Scientist: The surface this antibody Fv covers is a short loop and its neighbouring helices on a helix-turn-helix transcriptional regulator from the Klebsiella/Raoultella group. Numbering is sequential along each chain, not an antibody scheme.

Target: MLVLPASRIPGVACIIIPEPFFSGSALMAVFNVKPAENAVAELLVRGMTPAECALHLDVSITTIRTHLSALYRKTHTRNQSELLLIIRAIHG

Starting antibody: VH: QVQLVQSGAEVKKPGSSVKVSCKASGYSVYRYRTHWVRQAPGQGLEWIGWIYLYLGEIEYNEKFKGKATITADESTNTAYMELSSLRSEDTAVYYCARISKRTGDNYWGQGTLVTVSS VL: DIQMTQSPSTLSASVGDRVTITCRSSQSLVDDDGDNLLEWYQQKPGKAPKLLIYKASNLASGVPARFSGSGSGTEFTLTISSLQPDDFATYYCFQQQHLPLTFGQGTKVEVK

In silico complex, binder last:
């Protein structure tokens, strides 16, 4: 949960933004990812490995790697660590 | 406890359509594949297709494309299969099922008999 | 489409017998993870199929230990080590590796 002071808004002490501020909608809107790709991104943010994502989504590891490849391409990242940094940067 | 409850038996005339419902409880229909399988009287099992909302997947056996339309409604936690342009050979029991590929999770509805006769 | 051929189509057996049912697929059922995506189901008249075995050899929850599955690639076997009265039913193999998903034609196990 991100709490911001709202001193510029009369009568409002703070603005509460749920954490992570990143959502599937934001990632899809900014980078035009598909629902399956977004599902993988959300699980990675929760700290799952690709193997854990495969089990959770009931798909093969190759399917997860295909989604990861699409995510890396669409976000211009080279690996999972960079992807997570981009996701964090979107939350700003 | 996981359970799938299907709508009741239907008797239909050739050329009409039917929509079979499959209400899930104990889990969200959004999160898991819901399969549809048919069994004509005295015959084996045939896979029709699945829907998996979480990944935005809908898959059909080519044999049933144009015949079956699979949908699901997360708000009512219900999957549906509609059969169009019914013919006598569409007479069968239709099952919905949650079938995992990788774990032993496997749950079936009780089946819905659709009878197509003049 | 993957052809799934079971043998025999019908089997007459007595309580206590060892029963073996074979399922052959026209293509390998091994996925990218090395798992054989083949299942065995039991079905009794008027009831939905019941899962016995998944991934070729894993016993489903609540299924008696007399049931076992073996095989890999294109040939698979369901074995009932000592047939019980509750085991007279029709058995189906089912593959999940290739679309469309397909069942074998079934094997009816009936009393001798």
């Amino acid at each position: 949960m991100l709490v911001l002071p709202a001193s510029r808004i009369p009568g409002v002490a703070c603005i509460i933004i749920p954490e992570p501020f990143f959502s599937g909608s934001a990632l899809m809107a900014v980078f035009n990812v598909k629902p399956a790709e977004n599902a993988v991104a959300e699980l990675l943010v929760r700290g799952m490995t690709p193997a854990e994502c495969a089990l959770h989504l009931d798909v093969s590891i190759t399917t997860i790697r295909t989604h990861l490849s699409a995510l890396y391409r669409k976000t211009h990242t080279r690996n999972q660590s960079e992807l997570l940094l981009i996701i964090r940067a979107i939350h700003g | 406890q996981v359970q799938l409850v299907q709508s009741g038996a239907e008797v239909k005339k050739p050329g009409s359509s039917v929509k079979v419902s499959c209400k899930a409880s104990g889990y969200s229909v959004y999160r898991y594949r819901t399969h549809w399988v048919r069994q004509a009287p005295g015959q084996g099992l045939e896979w029709i297709g699945w829907i998996y909302l979480y990944l935005g997947e809908i898959e059909y056996n080519e044999k049933f494309k144009g015949k079956a339309t699979i949908t699901a409604d997360e708000s009512t936690n219900t999957a549906y299969m509609e059969l169009s342009s019914l013919r006598s050979e569409d007479t069968a029991v239709y099952y919905c099922a949650r079938i995992s590929k990788r774990t032993g999770d496997n749950y079936w509805g009780q089946g819905t008999l659709v009878t197509v006769s003049s | 489409d993957i052809q799934m051929t079971q043998s025999p189509s019908t089997l007459s057996a007595s309580v206590g017998d060892r029963v073996t049912i074979t399922c052959r697929s026209s293509q390998s059922l091994v996925d990218d993870d090395g798992d054989n995506l083949l299942e065995w189901y039991q079905q009794k008249p008027g009831k939905a199929p019941k899962l016995l075995i998944y991934k070729a050899s894993n016993l489903a929850s609540g299924v008696p230990a007399r049931f076992s599955g073996s095989g890999s690639g294109t040939e698979f076997t369901l074995t009932i080590s000592s047939l019980q009265p509750d085991d007279f039913a029709t058995y189906y193999c089912f593959q999940q590796q290739h679309l469309p998903l397909t069942f074998g034609q079934g094997t009816k196990v009936e009393v001798k």

Colleague: Every structure here is predicted, and every binding outcome is computed from those structures, not measured. At the start, heavy R33 forms a salt bridge with target D58, which also hydrogen-bonds to the backbone of heavy K101 and R102.

Scientist: Call the best design so far the template. Trial 1 is heavy T103R in CDR-H3, where threonine only grazes target L55. What happens?

Colleague: It is predicted to be beneficial and becomes the template. Arginine hydrogen-bonds to the backbone of target L55 and H56 and rests against L55 and D58. Here that may outweigh the hydrogen bonds lost from heavy S100 and R102.

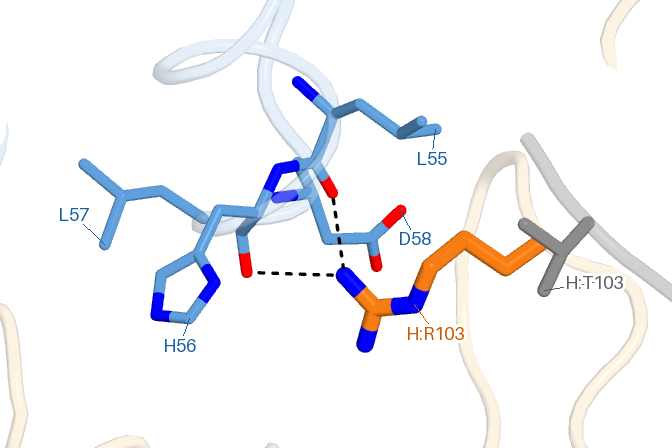
Heavy T103R beside target L55, H56 and D58, with the old side chain gray, the new one orange and the target blue. Here and below, any dashes link polar atoms that lie close in one sampled model; the text goes by what most predictions agree on, which may be fewer bonds.

Scientist: Trial 2 is heavy R102E. That arginine lies against target V59 and S60.

Colleague: Predicted affinity decreases. The backbone bond to target D58 survives, but contact with S60 goes. Placing a carboxylate beside D58 probably causes repulsion.

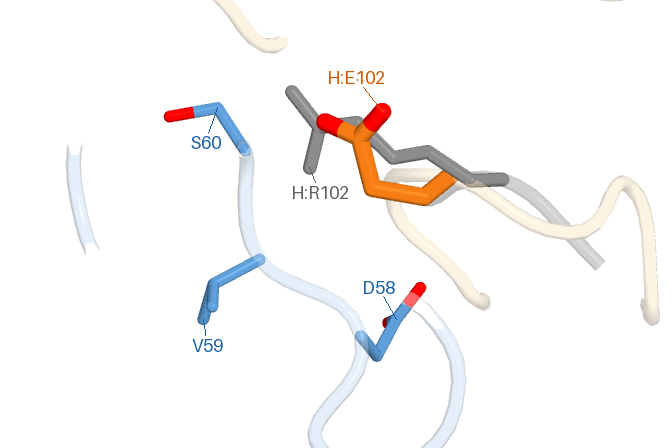
Heavy R102E with target D58, V59 and S60.

Scientist: Trial 3 combines heavy R31D/R102N with light D33S. Heavy R31 hydrogen-bonds to target H56, heavy R102 covers the loop, and light D33 meets target S60 and I61.

Colleague: It ranks lower. Heavy N102 adds a bond to target D58, but heavy D31 loses steady contact and light S33 only brushes target I61. Those losses may dominate, though no swap is isolated.

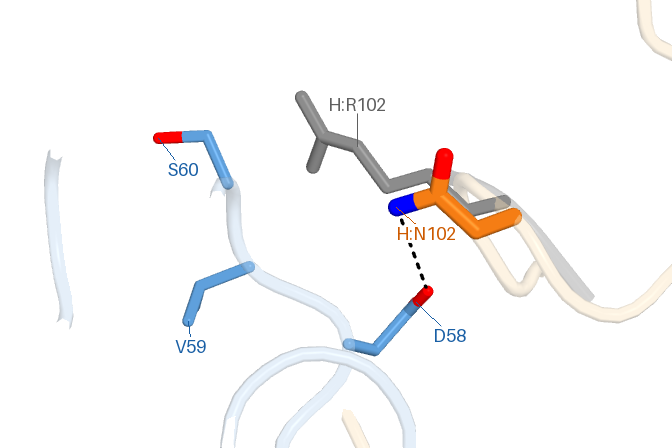
Heavy R102N with target D58, V59 and S60.

Scientist: Trial 4 is heavy R31S/Y52I with light D33T. The old residues bond to target H56, the L57 backbone and the I61 backbone, respectively.

Colleague: It is far less likely to bind, by the model. No reliable binding arrangement emerges, so contacts cannot tell us which swap matters.

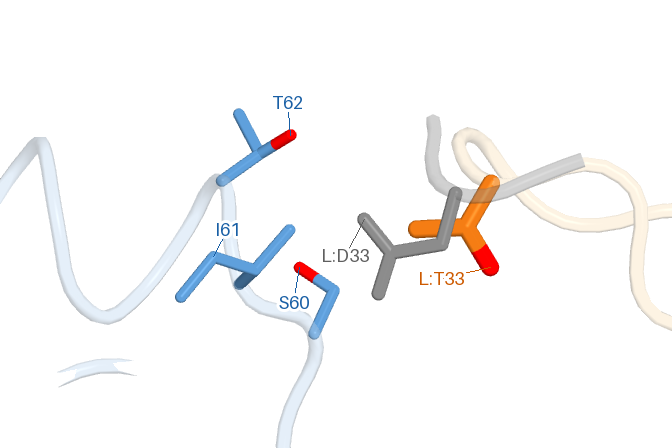
Light D33T with target S60, I61 and T62.

Scientist: Trial 5 is heavy R31V/L55R with light D33T. Besides those partners of target H56 and I61, it changes a leucine nestled against target A36 and L57.

Colleague: This comes out far behind in the prediction, with no dependable placement. A charge may suit that nonpolar patch poorly, but that is conjecture.

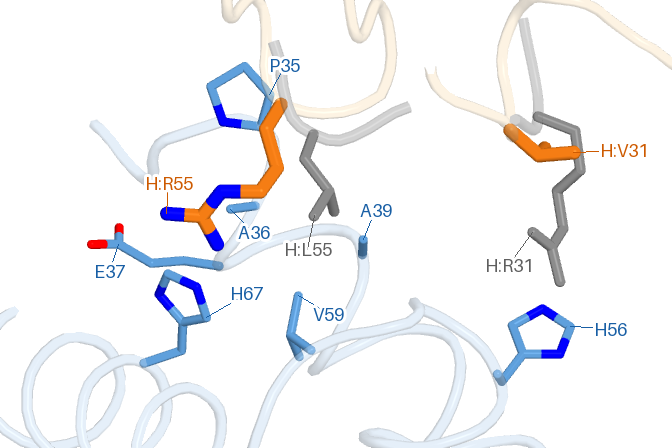
Heavy R31V/L55R laid onto the earlier design's pose, near target A36, H56 and V59.

Scientist: Trial 6 is heavy R31D/R103L with light D32Q. Both arginines bond to target H56, and light D32 touches target T62.

Colleague: It ranks much lower, and the antibody sits differently. Heavy D31 now bonds to target S60, heavy L103 meets target L57, and light Q32 has no stable partner. Together the swaps may remove contacts that set the orientation.

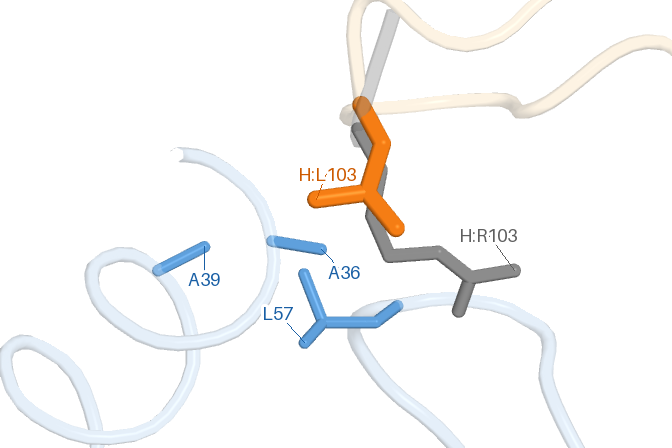
Heavy R103L near target A36, A39 and L57, with the old binder laid onto the new pose.

Scientist: Trial 7 is heavy Y54R/I58L/R102Y. Heavy Y54, in CDR-H2, lies on target A39 and L57, heavy I58 has no steady contact, and heavy R102 covers target V59 and S60.

Colleague: Predicted affinity increases, and all three swaps enter the template. Heavy R54 forms a salt bridge with target E42 and bonds to H56, while heavy R31 loses its bond to that histidine's side chain. Heavy Y102 spreads across target D58, V59 and S60, and heavy L58 stays uninvolved. Charge pairing and aromatic packing could both contribute.

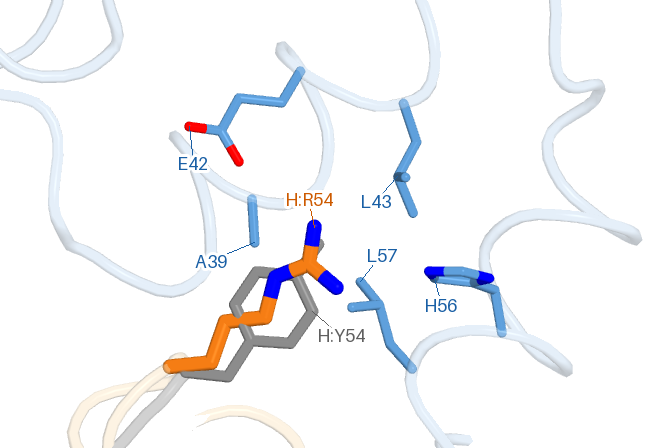
Heavy Y54R with target A39, E42, H56 and L57.

Scientist: Trial 8 is heavy Y52W/S100K with light D33Q. Heavy Y52 bonds to the target L57 backbone, heavy S100 skims target D58, and light D33 now bonds to target I61 and T62.

Colleague: The set is predicted to be strongly deleterious. Heavy W52 and K100 make packing contacts, but the tyrosine's bond, the light D33 bonds to target T62 and the salt bridge to target E42 disappear. The larger side chains may disturb the polar fit.

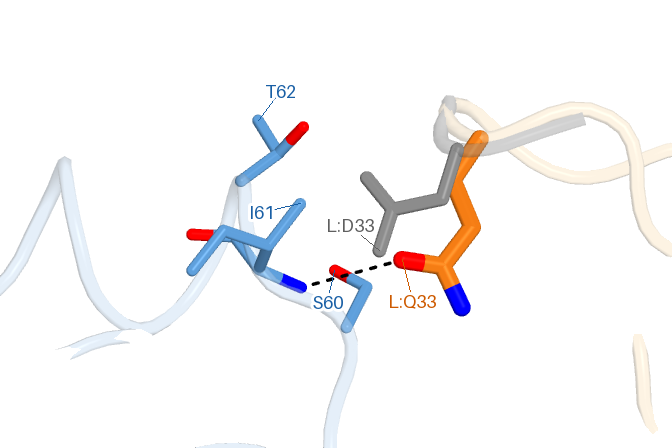
Light D33Q with target S60, I61 and T62.

Scientist: Trial 9 is heavy Y52F/L55W with light D33E, changing two partners of target L57 and the aspartate bonded to target I61 and T62.

Colleague: It ranks far below the template. Heavy W55 reaches target V59, T63 and H67, but heavy R54 loses its contacts. Heavy F52 lacks the bonding hydroxyl, and light E33 scarcely meets target I61. Extra packing apparently cannot replace those interactions.

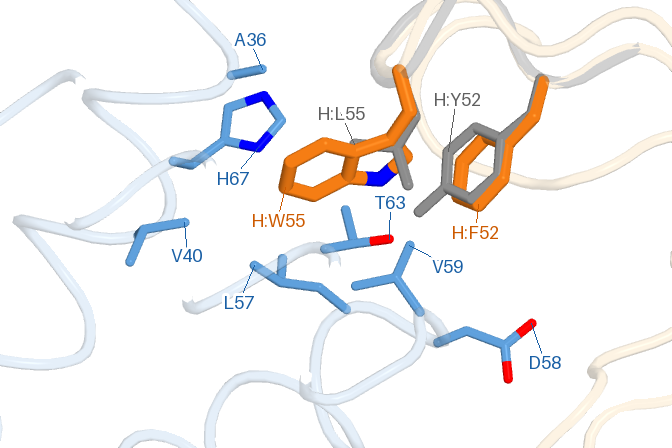
Heavy Y52F/L55W near target L57, V59 and H67, with the old binder laid onto the new pose.

Scientist: Trial 10 is heavy L55F alone, replacing the leucine on target A36 and L57.

Colleague: Predicted affinity decreases sharply. Phenylalanine keeps both contacts and adds target A39 and V59, so the contacts do not explain it. Perhaps a rigid ring fits less comfortably than leucine.

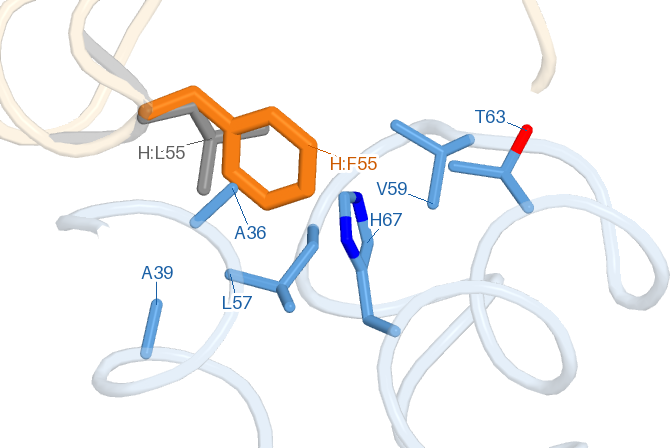
Heavy L55F with target A36, A39, L57 and V59.

Scientist: Trial 11 is heavy S100Y/Y102L/R103K. All three old residues touch target D58, the serine only faintly.

Colleague: It comes out behind in the prediction. Heavy Y100 leans on target D58, but heavy L102 misses target S60, and heavy K103 touches target L55 without the backbone bonds. Light D33 also loses a bond to target T62, so the cost may be shared.

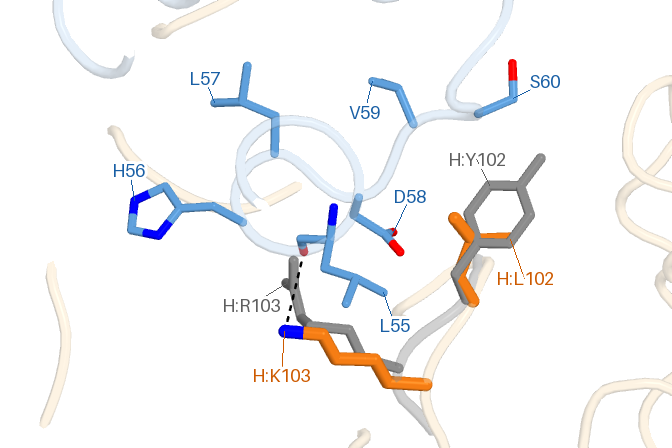
Heavy Y102L/R103K with target L55, H56, D58 and S60.

Scientist: Trial 12 is heavy R103E, replacing the arginine bonded to the backbone of target L55 and H56.

Colleague: It is less likely to bind, by the model. Glutamate keeps only the contact with target L55, and the heavy R54 salt bridge goes too. Negative charge near target D58 and backbone carbonyls is plausibly unfavorable.

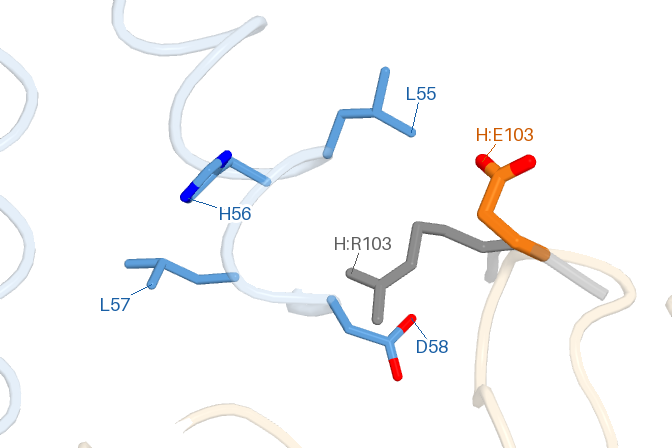
Heavy R103E with target L55, H56 and D58.

Scientist: Trial 13 is heavy L55Y/Y102N/R103Y. The old residues cover target A36 and L57, the loop, and target L55 and H56, respectively.

Colleague: It ranks far lower, without a trustworthy pose. The ring at heavy 55 may repeat phenylalanine's problem, but the swaps cannot be separated.

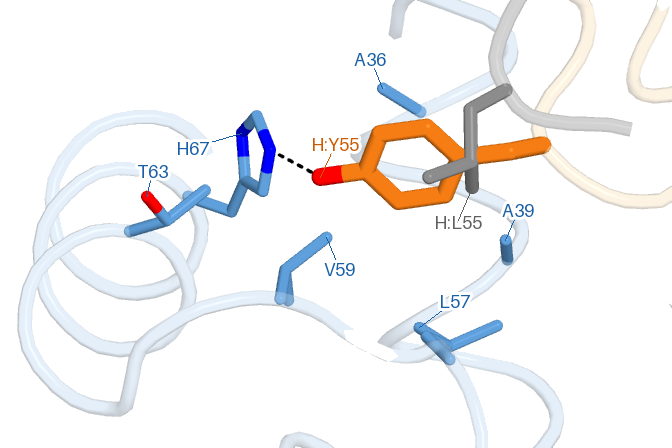
Heavy L55Y with target A36, L57 and V59.

Scientist: Trial 14 is heavy R54M/L55W with light D33Q, changing partners of target E42, A36 and T62, respectively.

Colleague: Predicted affinity falls steeply. Heavy M54 touches target L57 but cannot form the salt bridge, heavy W55 again reaches target H67, and light Q33 meets target I61 without hydrogen bonds. Lost polar interactions and added bulk are both plausible causes.

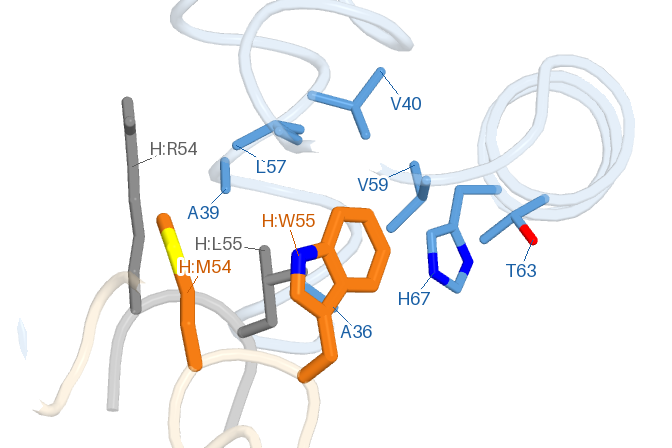
Heavy R54M/L55W with target A36, L57 and H67.

Scientist: Trial 15 is heavy V29I/R31N with light D32E. Neither heavy residue has a steady contact in this template, while light D32, in CDR-L1, touches target T62.

Colleague: It comes out ahead in the prediction and becomes the template. Light E32 keeps target T62 and hydrogen-bonds to S60, probably through its longer reach. Heavy R54 gains contact with target A39 and loses its bond to H56. Heavy I29 and N31 make no steady contact, though indirect effects remain possible.

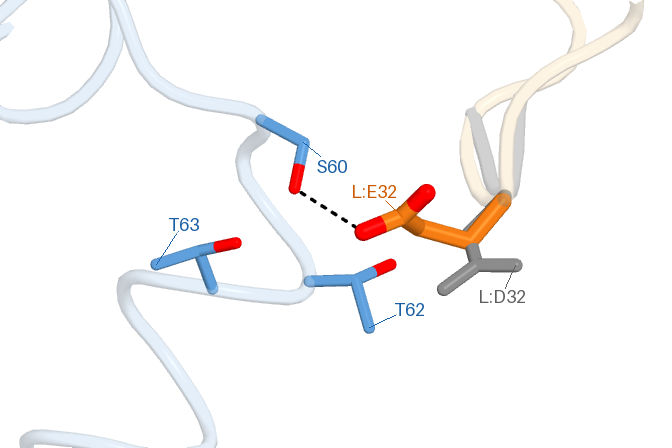
Light D32E with target S60, T62 and T63.

Scientist: Trial 16 is heavy R103N. The arginine still bonds to the backbone of target L55 and H56.

Colleague: It is predicted to be neutral, and the template keeps arginine. Asparagine only grazes target L55 and D58, so the contacts do not explain the tie. Those backbone bonds seem dispensable here, suggesting that glutamate's problem is its charge.

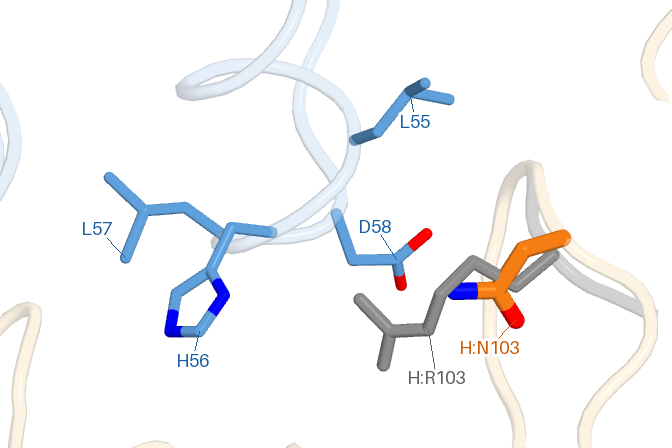
Heavy R103N with target L55, H56 and D58.

Scientist: Which design is best overall?

Colleague: The one carrying heavy V29I/R31N/Y54R/I58L/R102Y/T103R and light D32E. It ranks far higher than the start, with a confidently predicted interface.

Final antibody: VH: QVQLVQSGAEVKKPGSSVKVSCKASGYSIYNYRTHWVRQAPGQGLEWIGWIYLRLGELEYNEKFKGKATITADESTNTAYMELSSLRSEDTAVYYCARISKYRGDNYWGQGTLVTVSS VL: DIQMTQSPSTLSASVGDRVTITCRSSQSLVDEDGDNLLEWYQQKPGKAPKLLIYKASNLASGVPARFSGSGSGTEFTLTISSLQPDDFATYYCFQQQHLPLTFGQGTKVEVK

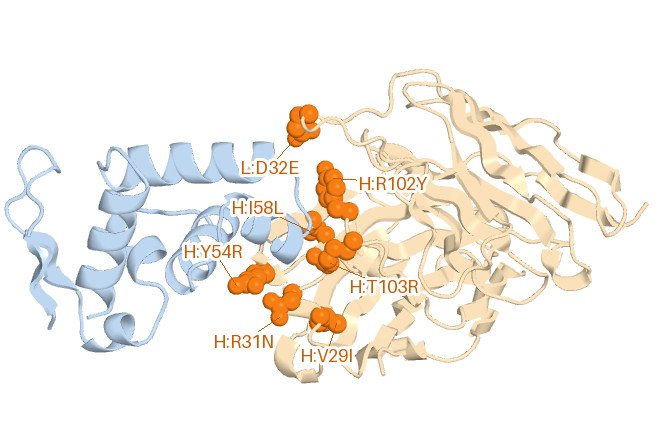
The whole final complex, with the target pale blue, the binder pale orange and side chains that differ from the start as orange spheres.

Scientist: So what does this target want from a binder?

Colleague: The predictions favor surrounding target D58 with heavy R33 and the backbone of heavy 101 and 102. Tyrosine at heavy 102 covers the loop, arginine at heavy 54 pairs with target E42 despite nearby target R46, and light E32 and D33 hydrogen-bond along target S60 to T62. Heavy Y52 offers its hydroxyl to the target L57 backbone. Support for those side chains comes from contacts and combined swaps.

Single swaps speak more directly. They favor leucine at heavy 55 against target A36 and L57, and arginine or asparagine at heavy 103. They argue against glutamate at heavy 102 or 103, near target D58, and against an aromatic ring at heavy 55, even when it touches more of the target.